Substitutions in a minibinder against a Bacteroidota protein

The target is a phosphodiester glycosidase domain-containing protein from Bacteroidota.

Target sequence, possibly a single domain: MLASCNTGKSNTADFITYIADPKKVDIRLYWKDDKGQLINSLGRLREYIISKNRKLVFAANAGMYKPDHAPQGLFIRNGHTIVAVDSGSGFGNFYLKPNGIFYITRGKKAVVCRTASFRYDPDVLFATQSGPMMVVEGQIHDSFRASSTSLNIRNGVGVLPDGRIVFAMSAKEVNFYTFASYFKELGCWNALYLDGFVSRTYLPEKNWEQFDGDFGVMIGVTE

Starting minibinder: VSSLGGYSEAEFQDFIEVLPEFVKEFGLNKLTFEEFLKLMRKEFPRVKLDEKKMKKVWEKVQKVL

All structures and outcomes here come from comparing computed predictions, and none is measured.

1. Leu4→Phe + Glu25→Leu comes out behind the starting design in the prediction. The binder's Leu4, in a loop, rests against target Tyr65 and Pro67, whereas phenylalanine only grazes target Phe91 and Tyr95. On the binder's first helix, leucine cannot keep Glu25's hydrogen bond to target Ser89. Either loss could outweigh a new hydrogen bond from binder Asp14 to target Asn152.

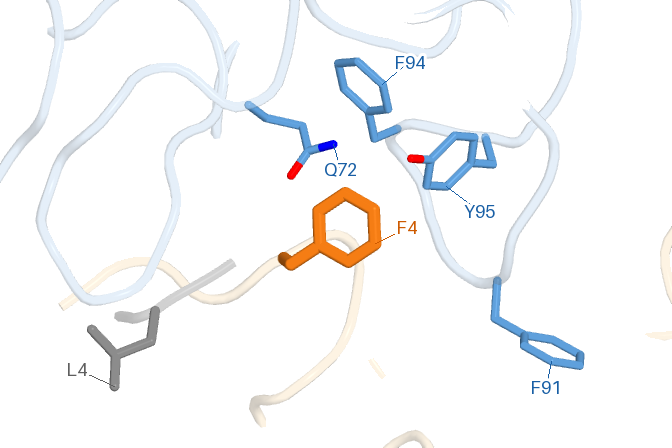
Leu4→Phe near target Phe91 and Tyr95, with the old binder laid onto the new pose, the old side chain gray, the new one orange and target residues blue. Here and below, any dashes link polar atoms that lie close in one sampled model; a bond that most other predictions lack is treated as absent in the text.

2. Leu4→Trp + Ser8→Leu + Glu21→Asp + Leu39→Phe is predicted to bind far worse than the start. The binder has no reliable placement, so its new contacts are unknown. Three side chains grow, which may crowd the interface, and the shorter aspartate may fall short of Glu21's hydrogen bond to target Ser143. No single substitution can be blamed.

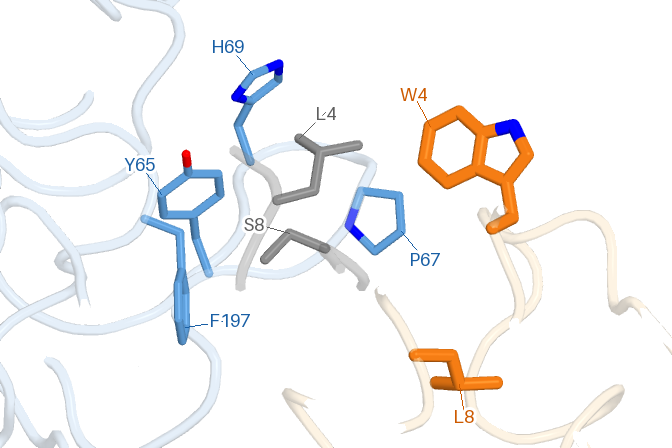
Leu4→Trp and Ser8→Leu laid onto the earlier pose, near target Tyr65, Pro67 and Phe197.

3. Glu17→Ala leaves computed binding about level, and the start remains the running best. On the binder's first helix, Glu17 hydrogen-bonds to target Ser148 and lies against it and Ser150. Alanine hardly reaches either serine, and binder Glu21 also loses its bond to target Ser143. These polar contacts seem to bring little net benefit, perhaps because water can satisfy the same groups.

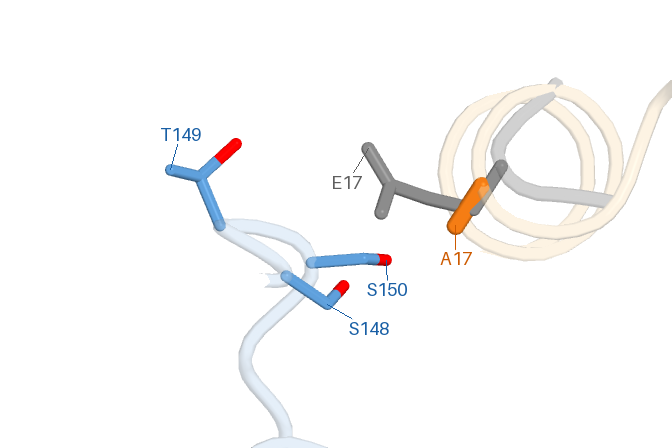
Glu17→Ala beside target Ser148, Thr149 and Ser150.

4. With Ala10→Ile + Glu11→Asp + Asp14→Asn + Glu17→Ala, computed binding goes down sharply, and no dependable pose emerges. In the running best, binder Asp14 forms a salt bridge with target Arg154 and hydrogen-bonds to target Asn93 and Ser150. Asparagine removes the charge, which is one plausible cause. But binder positions 10 and 11, both against target Phe197, change too and could share the responsibility.

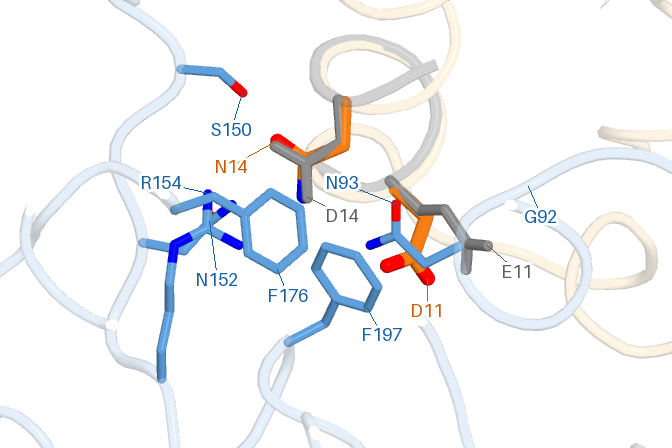
Asp14→Asn and Glu11→Asp laid onto the earlier pose, among target Asn93, Ser150, Arg154 and Phe197.

5. Glu21→Tyr + Phe26→Met comes out ahead in the prediction and becomes the running best. At binder position 21, tyrosine keeps the contact with target Leu96 and gives up the hydrogen bond to target Ser143. In exchange, it lies against target Lys97 and bonds to its backbone, a role that suits a broad ring tipped with a hydroxyl. Binder Met26 still meets target Phe91, though Phe26 also covered target Ser89 and Gly90. The tyrosine is an appealing explanation, but the two substitutions are never tested apart.

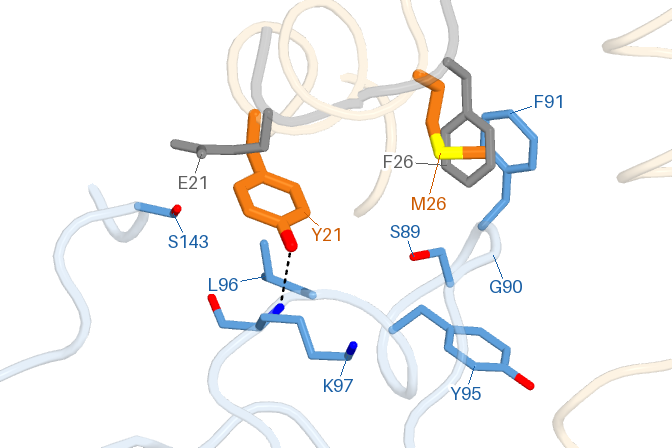
Glu21→Tyr and Phe26→Met with target Phe91, Leu96, Lys97 and Ser143.

6. Ser3→Asp + Leu19→Tyr is predicted to bind worse than the new running best. Binder position 3 goes from brushing target Tyr65 to brushing Pro67, and position 19 has no lasting target contact in either form. Binder Met26 even adds a contact with target Gly90. The contacts do not explain the decline.

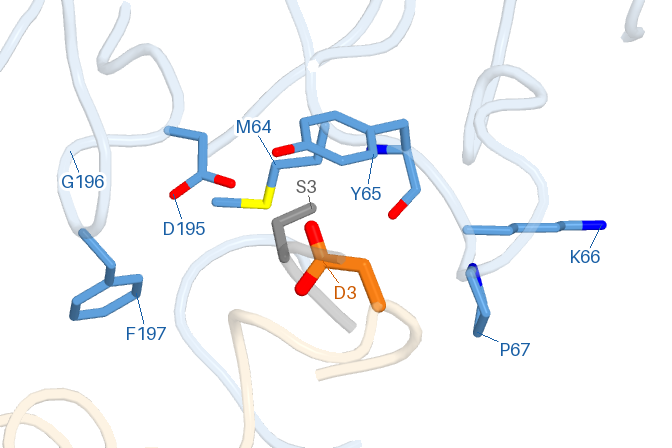
Ser3→Asp near target Tyr65, Pro67 and Asp195.

7. Val18→Ile + Leu39→Val falls far behind in the prediction. Binder Val18 fits against target Leu96 and Ser143, while the larger isoleucine keeps only Leu96. On the binder's second helix, valine preserves position 39's contact with target Phe91, and elsewhere binder Asp14 gains one with target Phe197. A tight fit at position 18 is a reasonable suspect, although this pair cannot establish it.

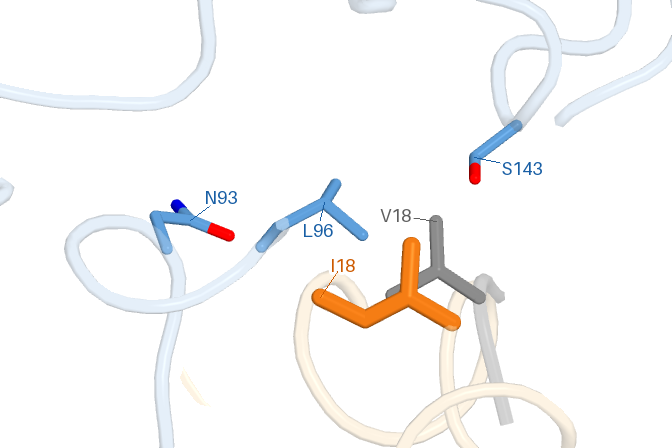
Val18→Ile with target Asn93, Leu96 and Ser143.

8. Glu17→Ala, now made alongside Tyr21 and Met26, is predicted to bind better and is carried forward. As in variant 3, the binder loses its hydrogen bond to target Ser148 and only skims Ser148 and Ser150, so the local contacts do not account for the gain. One difference is that the earlier attempt also cost binder Glu21 its bond to target Ser143, a bond this running best already lacks. The value of a substitution can evidently depend on its neighbours.

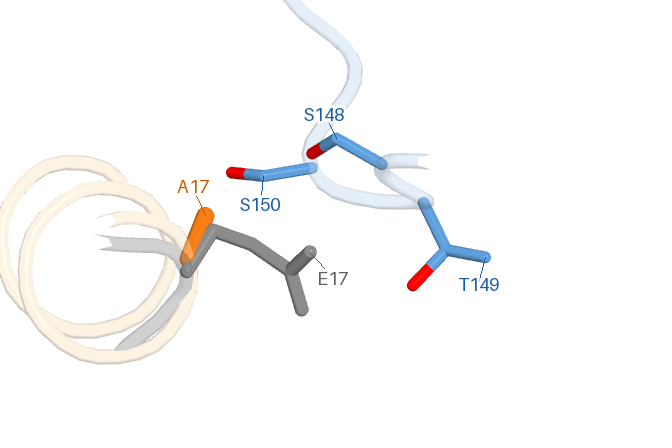
Glu17→Ala next to target residues Ser148 through Ser150.

9. Tyr7→Gly + Leu39→Thr makes little difference to computed binding and is not kept. The binder's loop residue Tyr7 lies against target Phe91 and Gly92 and hydrogen-bonds to the Phe91 backbone. Glycine gives all this up, while binder Thr39 stays on Phe91. New contacts may compensate: binder Ser3, Phe22 and Met26 pick up target Tyr65, Gly92 and Gly90, respectively.

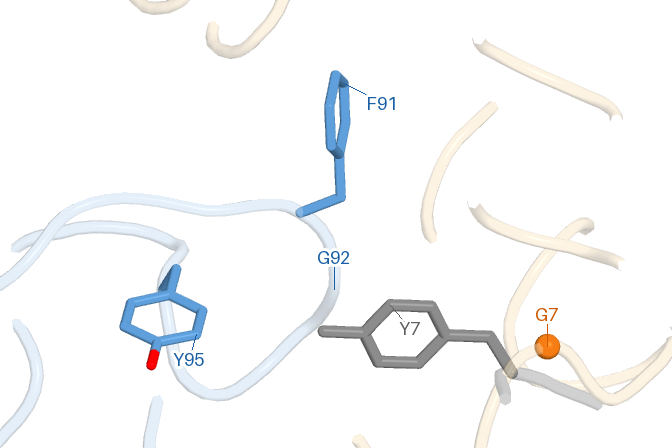
Tyr7→Gly beside target Phe91, Gly92 and Tyr95.

10. Asp14→Met + Tyr21→Ala sends computed binding steeply down, leaving the binder's placement uncertain. Methionine cannot reproduce the salt bridge to target Arg154 or the side-chain hydrogen bonds to target Asn93 and Ser150. Alanine lacks the ring and hydroxyl that engage target Leu96 and Lys97. Two likely anchors disappear together, and their separate costs are unknown.

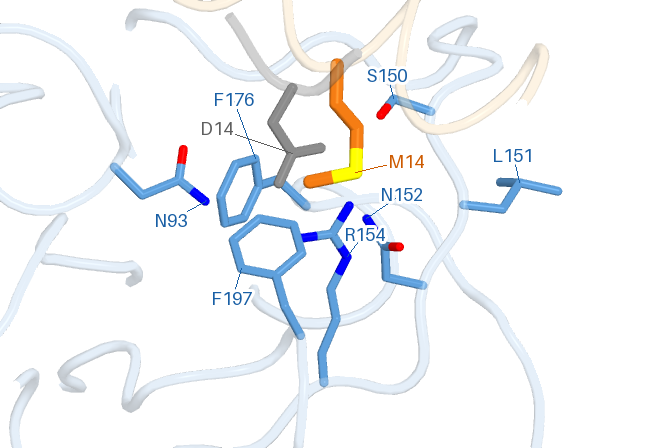
Asp14→Met laid onto the earlier pose, among target Asn93, Ser150, Arg154 and Phe176.

11. Glu11→Thr + Gln13→Ser is predicted to bind much worse. Binder position 11 loses its contact with target Phe197, and binder Tyr7 no longer rests on target Phe91. The drop comes despite new hydrogen bonds from binder Ser13 to target Ser150 and from binder Asp14 to target Asn152. Threonine and serine both favor helices less than the residues they replace, so a less stable first helix may add to the lost packing.

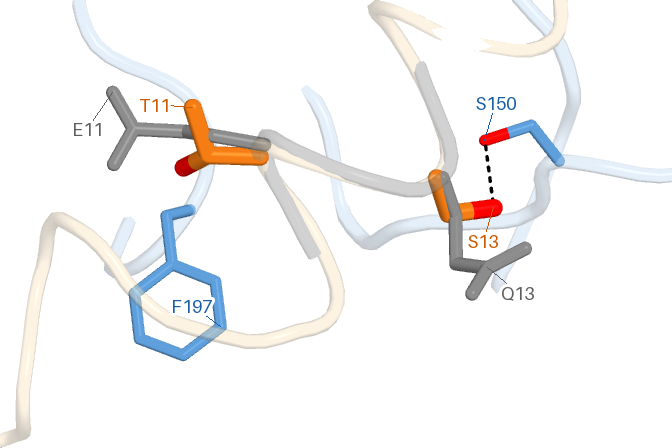
Gln13→Ser and Glu11→Thr with target Ser150 and Phe197.

12. Leu39→Thr on its own comes out about even in the prediction, so the running best is unchanged. Both side chains sit against target Phe91. This spot on the binder's second helix apparently accepts a smaller, partly polar residue, perhaps because threonine still has a methyl group to offer the ring.

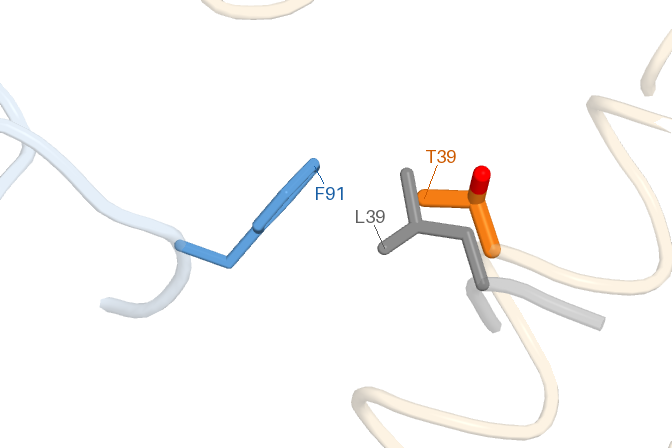
Leu39→Thr beside target Phe91.

13. With Leu39→Thr + Phe44→Tyr + Pro45→Ser + Leu65→Val, computed binding goes up, and all four join the running best. Binder Thr39 stays against target Phe91, and Tyr44 lightly touches target Phe91 and Gly92, where Phe44 had no consistent contact in the previous running best. Binder positions 45 and 65 make no lasting contact before or after. Elsewhere, binder Glu25 regains its hydrogen bond to target Ser89, and binder Met26 reaches target Gly90. Since Thr39 alone is neutral, the gain probably involves the loop substitutions, possibly through a small shift in how the binder sits.

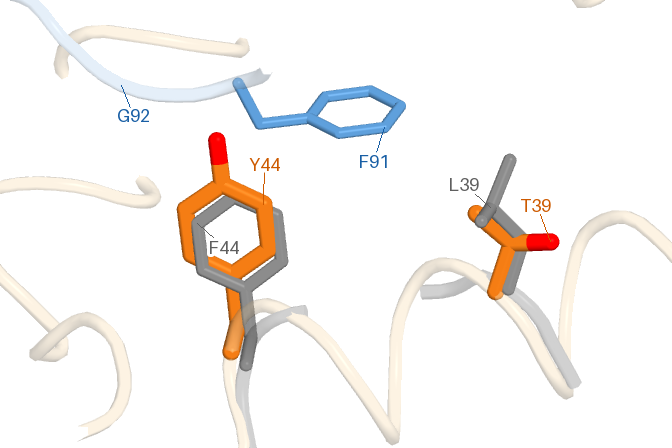
Leu39→Thr and Phe44→Tyr near target Phe91 and Gly92.

14. Phe22→Tyr + Tyr44→Gln lands far behind in the prediction. Binder Phe22 nestles among target Phe91, Tyr95 and Leu96. Tyrosine keeps Phe91 and hydrogen-bonds to the backbone of target Gly92, but loses Tyr95 and Leu96. Binder Gln44 has no stable contact, and binder Tyr7 lets go of target Phe91 and Gly92. The added hydroxyl may pull the ring out of a hydrophobic niche, though the change at position 44 could also contribute.

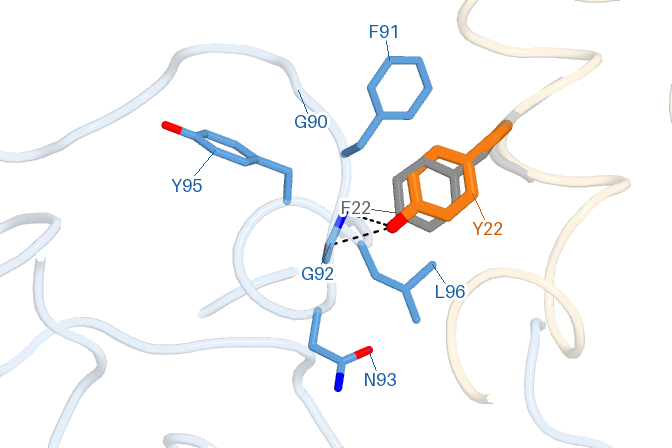
Phe22→Tyr among target Phe91, Gly92, Tyr95 and Leu96.

15. Tyr7→Met + Glu25→Tyr is predicted to bind far worse, with no trustworthy pose to inspect. Methionine replaces the binder ring that lies on target Phe91 and Gly92, and a bulky tyrosine replaces the glutamate that bonds to target Ser89. Variant 9 tolerates the loss of Tyr7, which casts some suspicion on position 25, but that variant uses glycine and a different background.

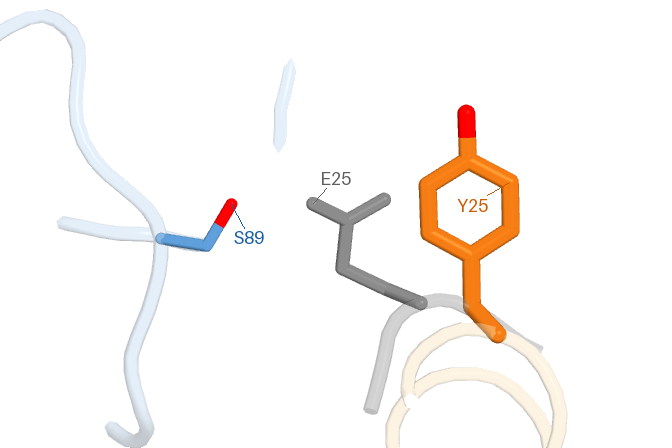
Glu25→Tyr laid onto the earlier pose, beside target Ser89.

16. Phe15→Tyr alone takes computed binding a long way down. Either ring contacts target Phe91, but binder Asp14 stops packing against target Asn93, and binder Tyr21 loses a hydrogen bond to the backbone of target Tyr95. New contacts with target Phe197 and Asn152 do not make up for it. The only chemical difference is a hydroxyl, which may be hard to accommodate in this nonpolar setting and so displace the helix.

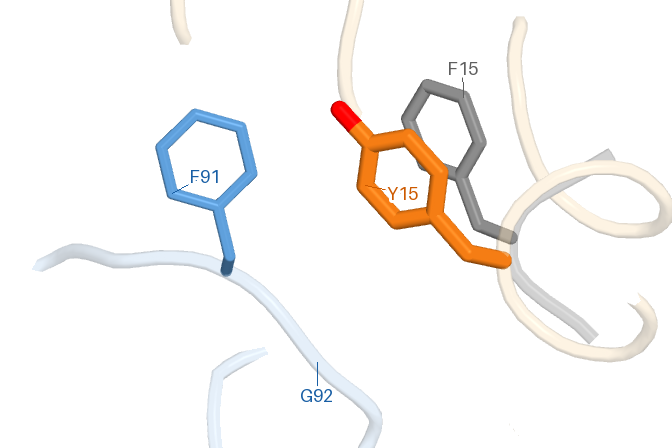
Phe15→Tyr beside target Phe91 and Gly92.

The overall best is variant 13, which is predicted to bind far better than the start. It carries Glu17→Ala + Glu21→Tyr + Phe26→Met + Leu39→Thr + Phe44→Tyr + Pro45→Ser + Leu65→Val.

Final minibinder: VSSLGGYSEAEFQDFIAVLPYFVKEMGLNKLTFEEFLKTMRKEYSRVKLDEKKMKKVWEKVQKVV

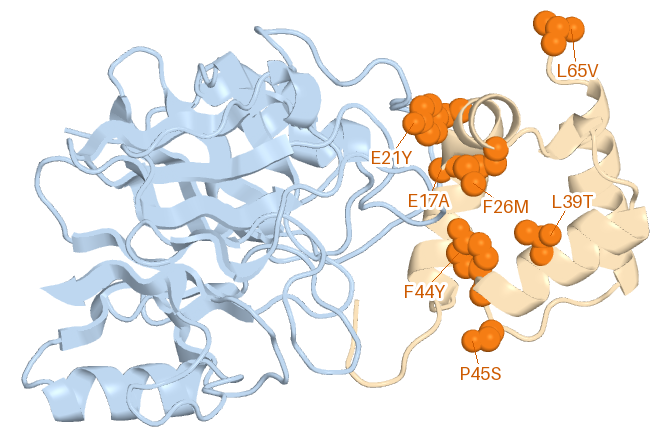
The whole final complex, with the target pale blue, the binder pale orange and side chains that differ from the start as orange spheres.

The predictions favor a binder that surrounds target Phe91 with mostly nonpolar surface. Binder Tyr7, Phe15, Phe22, Met26, Leu28, Thr39, Met40 and Glu43 all contact that ring. Phenylalanine is preferred to tyrosine at position 15 and probably at 22, while position 39 accepts leucine or threonine.

Along the binder's first helix, the favored designs keep a negatively charged Asp14 for target Arg154, Asn93 and Ser150, a compact Val18 for target Leu96 and Ser143, and a polar Glu25 for target Ser89. They set a small Ala10 against target Phe197 and an aromatic Tyr21 against target Leu96 and Lys97. With Tyr21 and Met26 present, they also prefer alanine at binder position 17.

The clearest thing to avoid is a hydroxyl on binder Phe15. The predictions also disfavor variants that neutralize Asp14, enlarge Val18, shorten Glu11, put an aromatic ring at position 4 or replace Glu25 with a more hydrophobic residue, though each of those binder changes is seen only in combination with others.